Scientist: The surface in question is a patch of loops on alkylmercury lyase from Mycobacteriaceae, covered by an 86-residue helical minibinder.

The target sequence is: MRVEILSSSDCPNAAAAHELLVDCLAVLGIDTAIVERVGPFPSPSVLIDGTDVMCPDQPPTGDFCRLDLPTRELIFAALRRAVAAES

The starting binder is: SIHLKDAIRELEAVQNSGKSWQTSHRETLQVVQKHIDIVKGLPMPEMYDHLMNAKKMVSKSKTEAEFRNLLIVILHNLKKMLRRAQ

This is the structural model for those sequences.
């Protein structure tokens, strides 16, 4: 699976989302590197196999710092689906 | 651009006021609603959408830490919009 985090520079919430993603991977025993991309993105955006865990129907577009962050539950659900798909 | 500058100035005044977080929370909602009303119907959809989201998230906040972090991010986004407009 491919695990990515998109952020914009100076977004105050990017570090918290990164830490949450690291914790979720550790809890599920997933040994996958996080691809970090910085640019004009909705920040932070957590992508599992190219799909935004918060907005799976749409690609992440825009250049802003999100007020609503990905939850542990959304990240877990996306990671579990990706693990199952690789089985 | 004057609407972005005004909103930033007013929200920074709340952020730096030294008042209780309950008072600052109420004042933040008042400032956010004021600027929603000002930009409603103007060709400023990004600012309008951001302020609408800010109103929703500040209204839902239940702790001082949640509120203070929201205010930081709200200001960050308004300042980013201002930089792009200059």

How do they meet?

Colleague: The binder's third helix lies against the target's Leu67 and Asp68. Its fourth runs past the target's Leu67, Cys65 and Pro12 toward Asp10 and Asp63. All structures and outcomes here are computed, with a model's rating of the interface standing in for measurement.

Scientist: What does Ile74Asp/Asn77Val do to the binder?

Colleague: It is expected to reduce affinity sharply, and no reliable pose emerges. Ile74 rests on the target's Leu67, and Asn77 hydrogen-bonds to the target's Cys65 backbone. Aspartate puts charge beside a greasy side chain and valine cannot make that bond, so either could be responsible.

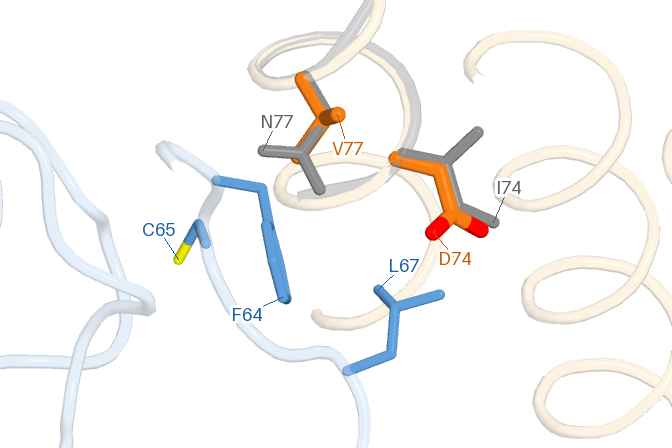
Ile74Asp/Asn77Val laid onto the earlier pose near Phe64, Cys65 and Leu67, with old side chains gray, new ones orange and target residues blue. In every panel, a dashed line is a polar contact in that particular model; the description keeps to bonds found in a majority of the models.

Scientist: And Val73Leu/Ile74Trp?

Colleague: That mutant scores far below the start. Val73 nestles among the target's Pro12, Cys65 and Leu67. Both replacements are larger, so crowding is plausible, though the placement is too uncertain to show it.

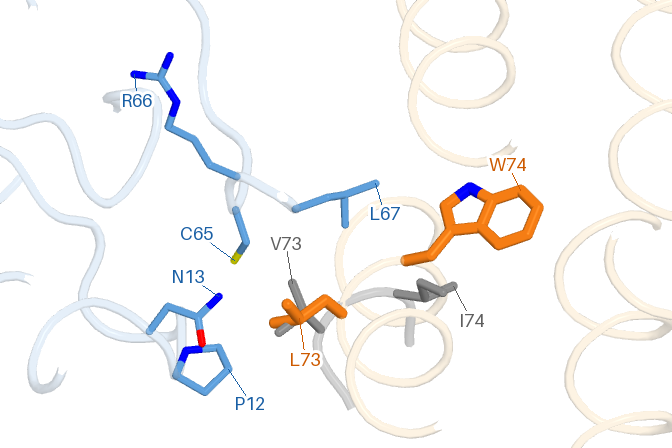
Val73Leu/Ile74Trp beside the target's Pro12, Cys65 and Leu67.

Scientist: How about Asn69Ser/Ile74Leu?

Colleague: It is expected to hurt badly, with no dependable pose. Serine may be too short to keep Asn69's hydrogen bond to the target's Asn13, while leucine reshapes the contact with the target's Leu67.

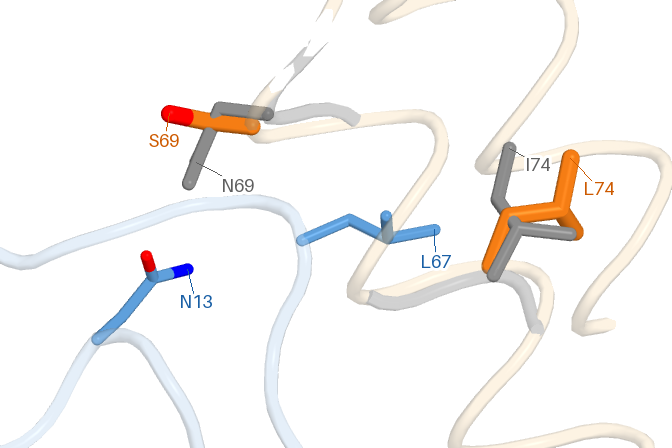
Asn69Ser/Ile74Leu with the target's Asn13 and Leu67.

Scientist: What happens with Ala54Tyr/Val73Gly?

Colleague: It is inferior by the score, though less drastically, and its docking is uncertain. Ala54 only grazes the target's Leu67, and a ring may not fit there. Glycine removes Val73's nonpolar contacts and tends to loosen a helix.

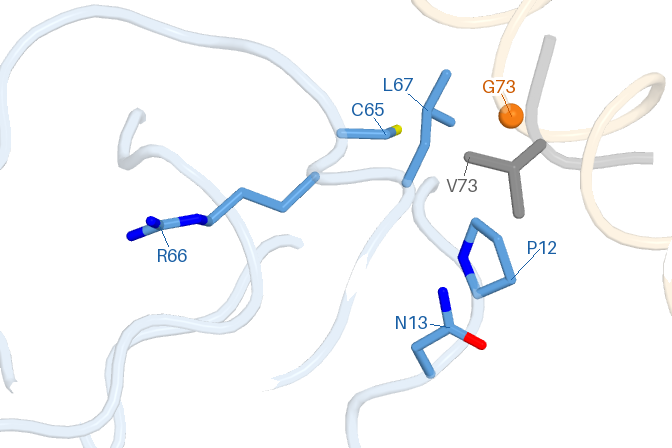
Val73Gly near the target's Pro12, Cys65 and Leu67.

Scientist: And Ala54Lys/Leu70Ile?

Colleague: A large reduction in affinity is expected, without a trustworthy pose. Leu70 also leans on the target's Leu67. Isoleucine branches closer to the backbone and lysine brings charge toward that nonpolar cluster, but their effects can't be separated.

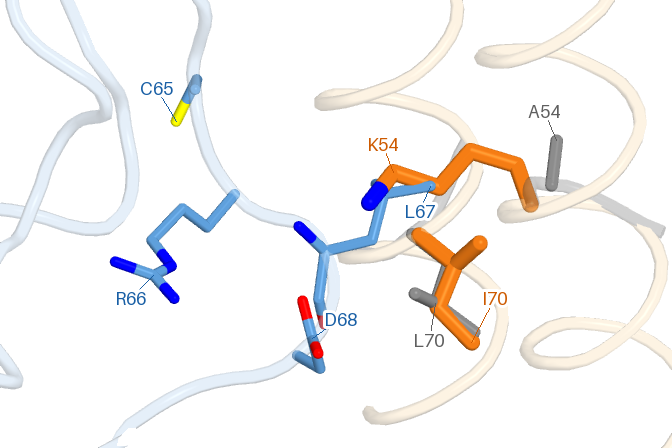
Ala54Lys/Leu70Ile laid onto the earlier pose, by the target's Leu67 and Asp68.

Scientist: What about Leu70Ile/Ile74Leu?

Colleague: It scores far below the start, with no settled placement. Both positions touch the target's Leu67, and the swap preserves size and greasiness, suggesting that exact shape matters here.

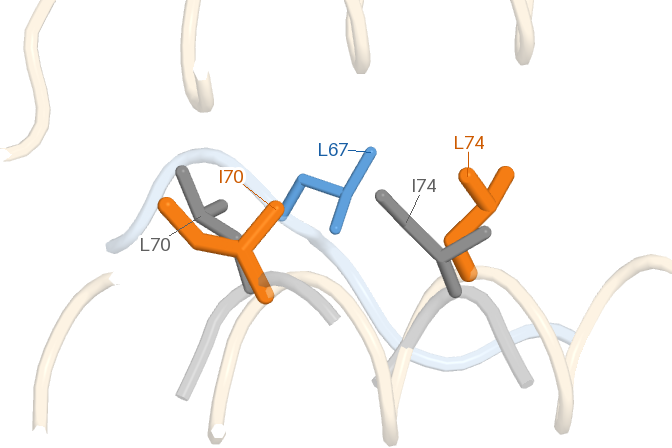
Leu70Ile/Ile74Leu around the target's Leu67.

Scientist: How does Val73Gln/His76Tyr fare?

Colleague: It is far inferior by the score and lacks a credible pose. Glutamine brings a polar group into Val73's nonpolar seat, while tyrosine adds bulk where His76 meets the target's Asp10 and Pro12. The starting design remains the current lead.

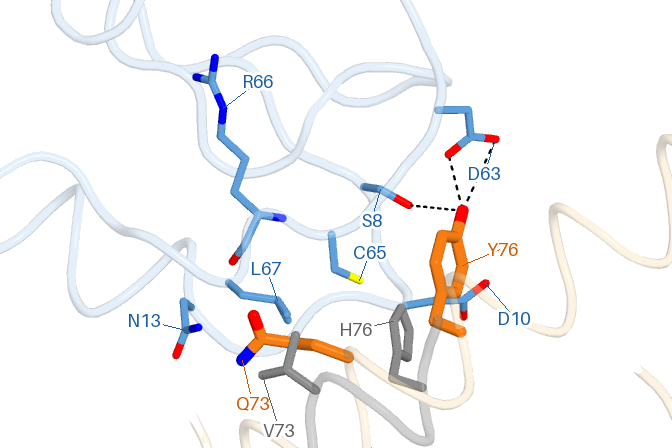
Val73Gln/His76Tyr near the target's Asp10, Cys65 and Leu67.

Scientist: And Asn53Tyr/Met57Glu?

Colleague: This pair is expected to enhance affinity and becomes the current lead. Asn53 touches only the target's Leu67. Tyr53 lies against the target's Phe64, Leu67 and Asp68, hydrogen-bonding to the backbone of the latter two and to Asp68's side chain. Glu57 keeps methionine's contacts but sits near Asp68's like charge. Tyrosine is the likelier source of the gain, though it isn't isolated.

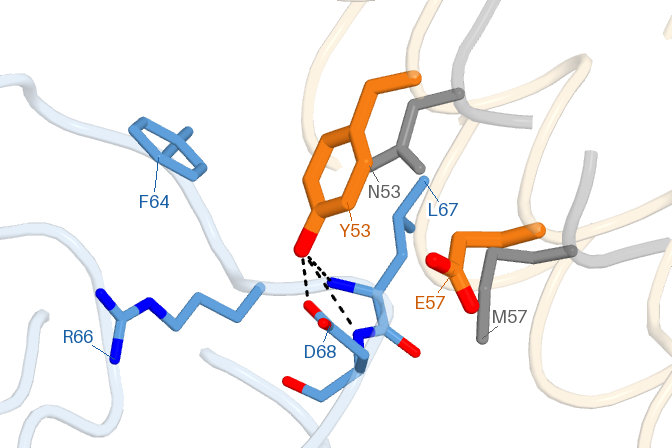
Asn53Tyr/Met57Glu against the target's Phe64, Leu67 and Asp68.

Scientist: What does His76Gln/Lys79Arg do?

Colleague: It scores about level with the current lead and isn't kept. Gln76 only brushes the target's Asp10, Pro12 and Cys65, and neither residue at 79 makes lasting contact. The binder's Lys80 and Arg83 gain contacts with Asp10, but Asn69 loses its bond to the target's Asn13, perhaps an even trade.

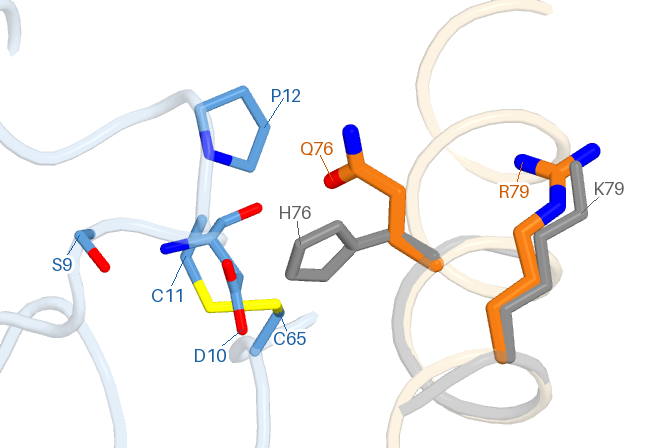
His76Gln/Lys79Arg near the target's Asp10, Pro12 and Cys65.

Scientist: And Glu57Pro/Asn77Met?

Colleague: Expect it to hurt greatly; no convincing pose remains. Proline could disrupt the third helix beside the target's Leu67 and Asp68, and methionine lacks the amide that bonds to the target's Cys65 backbone.

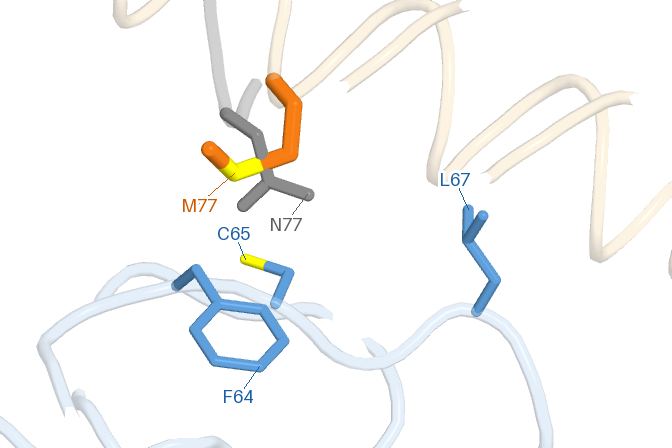
Asn77Met by the target's Phe64, Cys65 and Leu67.

Scientist: What about His50Leu/Lys79Arg?

Colleague: It is superior by the score, so both mutations join the current lead. His50 skims the target's Leu67, whereas neither Leu50 nor Arg79 touches the target consistently. The binder's His76 gains contact with the target's Cys65, but the contacts don't really explain the improvement.

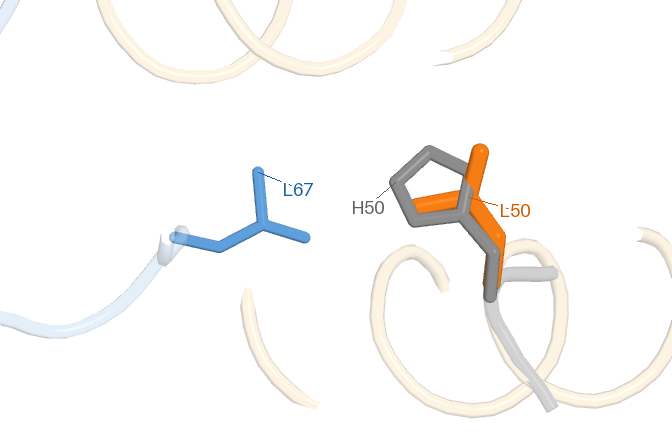
His50Leu near the target's Leu67.

Scientist: How does Leu70Phe/Asn77Glu compare?

Colleague: It scores far below the current lead and finds no firm pose. Phenylalanine may crowd the target's Leu67. Glutamate can't donate a hydrogen bond as asparagine does, and brings negative charge toward the target's Asp63.

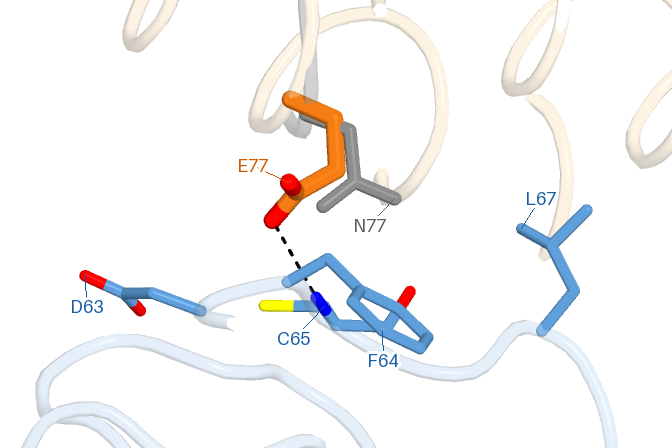
Leu70Phe/Asn77Glu's glutamate near the target's Asp63, Phe64 and Cys65.

Scientist: And Ala13Lys/Tyr53Glu?

Colleague: That is expected to reduce affinity. The binder's position 13, on the first helix, has no regular target contact either way. Glu53 still touches the target's Leu67 but loses tyrosine's hydrogen bonds and broader packing, and sits near the negative Asp68. The binder's Glu57 and His76 also shed contacts. Losing the tyrosine is the probable cause.

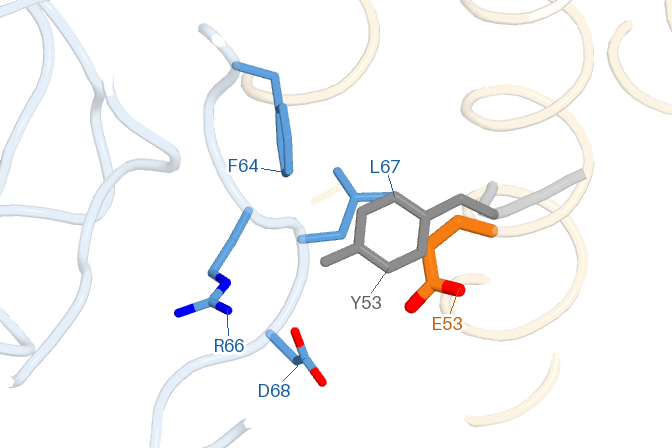
Tyr53Glu beside the target's Phe64, Arg66, Leu67 and Asp68.

Scientist: What of Tyr53Leu/Ile72Met?

Colleague: It is far inferior by the score. Leu53 retains only the contact with the target's Leu67. Met72 meets the target's Pro12 more fully than isoleucine does, while the binder's Lys80 loses its hydrogen bond to the target's Ser8. With the glutamate mutant, this suggests that tyrosine's reach and hydrogen bonding matter at 53.

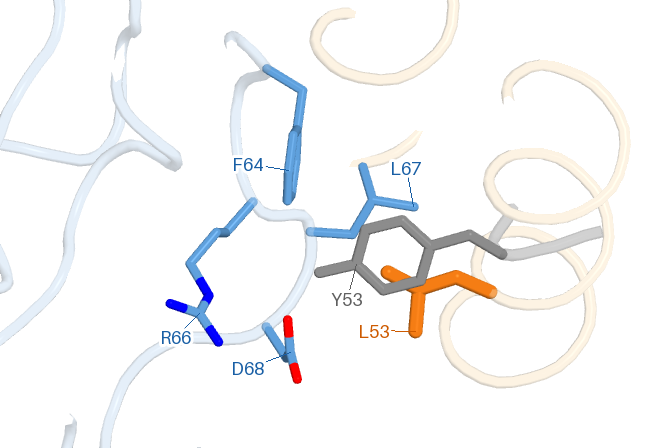
Tyr53Leu beside the target's Phe64, Arg66, Leu67 and Asp68.

Scientist: And Ile72Thr/His76Gln?

Colleague: This mutant is expected to help and becomes the current lead. Thr72 gives up a faint contact with the target's Pro12. Gln76 also leaves Pro12, but stays against Asp10 and Cys65 and hydrogen-bonds to Asp10's backbone. The binder's Lys80 trades its Ser8 bond for packing against the target's Asp10, Cys11 and Asp63. Since Gln76 also appears in a mutant with no net change, its value may depend on its neighbors.

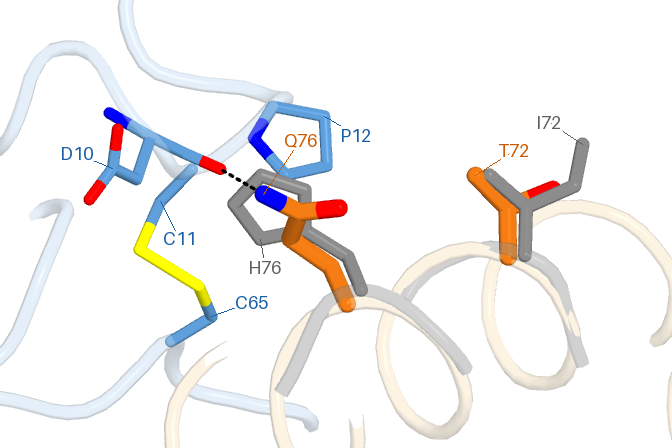
Ile72Thr/His76Gln near the target's Asp10, Cys11, Pro12 and Cys65.

Scientist: What does Glu27Asp/Ser61Ala do?

Colleague: Expected affinity is essentially unchanged, and the current lead stays. Position 27 is on the binder's second helix and 61 is in a loop, and neither engages the target before or after.

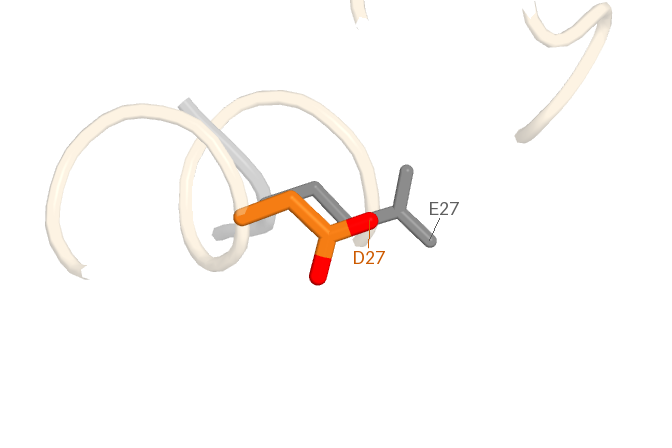
Glu27Asp, with no target residue close enough to draw.

Scientist: And Leu70Phe/Asn77Ser?

Colleague: It is expected to hurt severely, leaving the pose unresolved. Serine may fall short of the target's Cys65 backbone. However, the phenylalanine by the target's Leu67 is shared with the Asn77Glu mutant and could account for both losses.

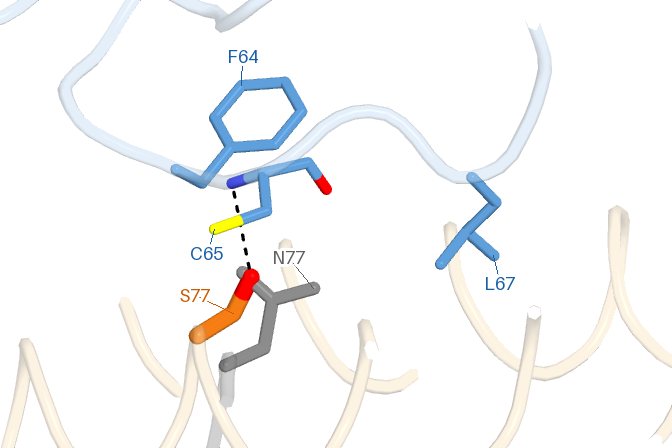
Asn77Ser by the target's Phe64, Cys65 and Leu67.

Scientist: How about His25Gln/Ser61Ala?

Colleague: It scores much the same as the current lead and isn't carried forward. Neither the second-helix residue nor the loop residue holds any contact with the target in either form.

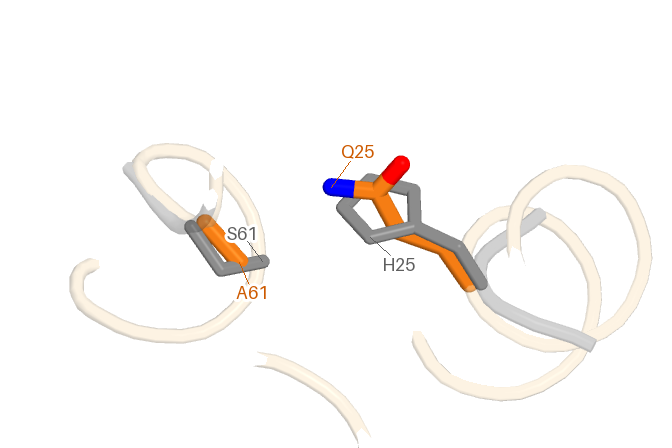
His25Gln/Ser61Ala, with no target residue near enough to draw.

Scientist: And Val73Tyr/Asn77Met?

Colleague: It falls far below the current lead by the score, and the binder docks differently. Tyr73 leaves valine's seat for the target's Phe64 and Arg66, hydrogen-bonding to Leu67 and Asp68 much as Tyr53 does in the current lead. Met77 abandons the target's Cys65 for Asp68. The larger side chains probably don't fit the original arrangement.

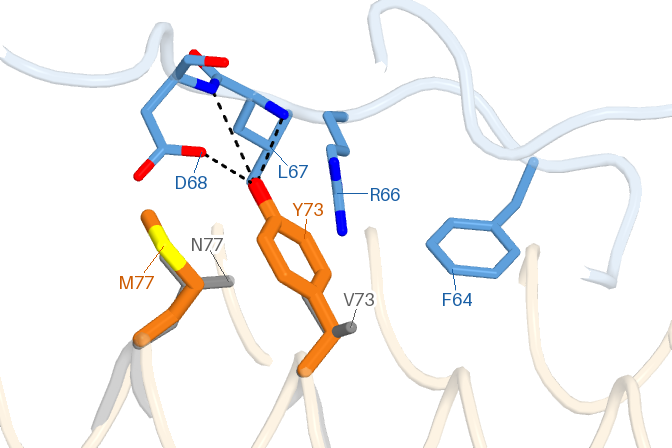
Val73Tyr/Asn77Met with the old binder laid onto the new pose, near the target's Phe64, Arg66, Leu67 and Asp68.

Scientist: Which design is best overall?

Colleague: The one carrying His50Leu/Asn53Tyr/Met57Glu/Ile72Thr/His76Gln/Lys79Arg. It scores far above the start, and its interface is predicted with confidence.

Its sequence is: SIHLKDAIRELEAVQNSGKSWQTSHRETLQVVQKHIDIVKGLPMPEMYDLLMYAKKEVSKSKTEAEFRNLLTVILQNLRKMLRRAQ

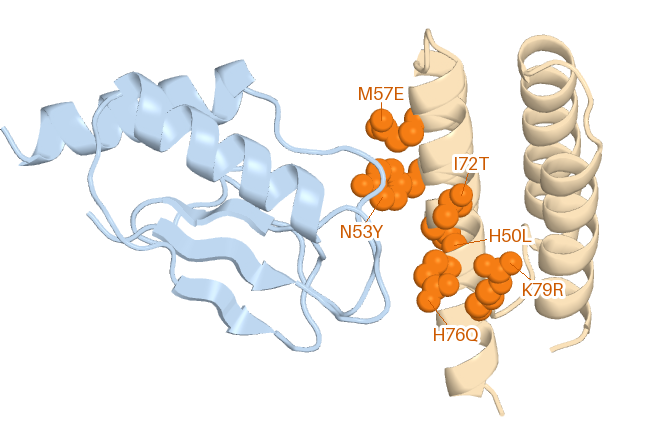
The final complex, with the target pale blue, the binder pale orange and side chains that differ from the start as orange spheres.

Scientist: So what does this target want from a binder?

Colleague: The predictions favor a closely fitted nonpolar center: the binder's Leu70, Val73 and Ile74 around the target's Leu67, with Val73 also meeting Pro12 and Cys65. Around it they favor hydrogen bonds, from Tyr53 to the target's Leu67 and Asp68, Asn77 to the Cys65 backbone, Asn69 to Asn13 and, in the final setting, Gln76 to the Asp10 backbone. The binder's positive Lys80, Arg83 and Arg84 form salt bridges across the target's acidic Asp10 and Asp63, though none is tested by mutation.

They disfavor replacing Tyr53 with leucine or glutamate, and changing size, branching or polarity at 70, 73, 74 or 77. Because the mutations come in pairs, those warnings are firmer for the region than for any single residue.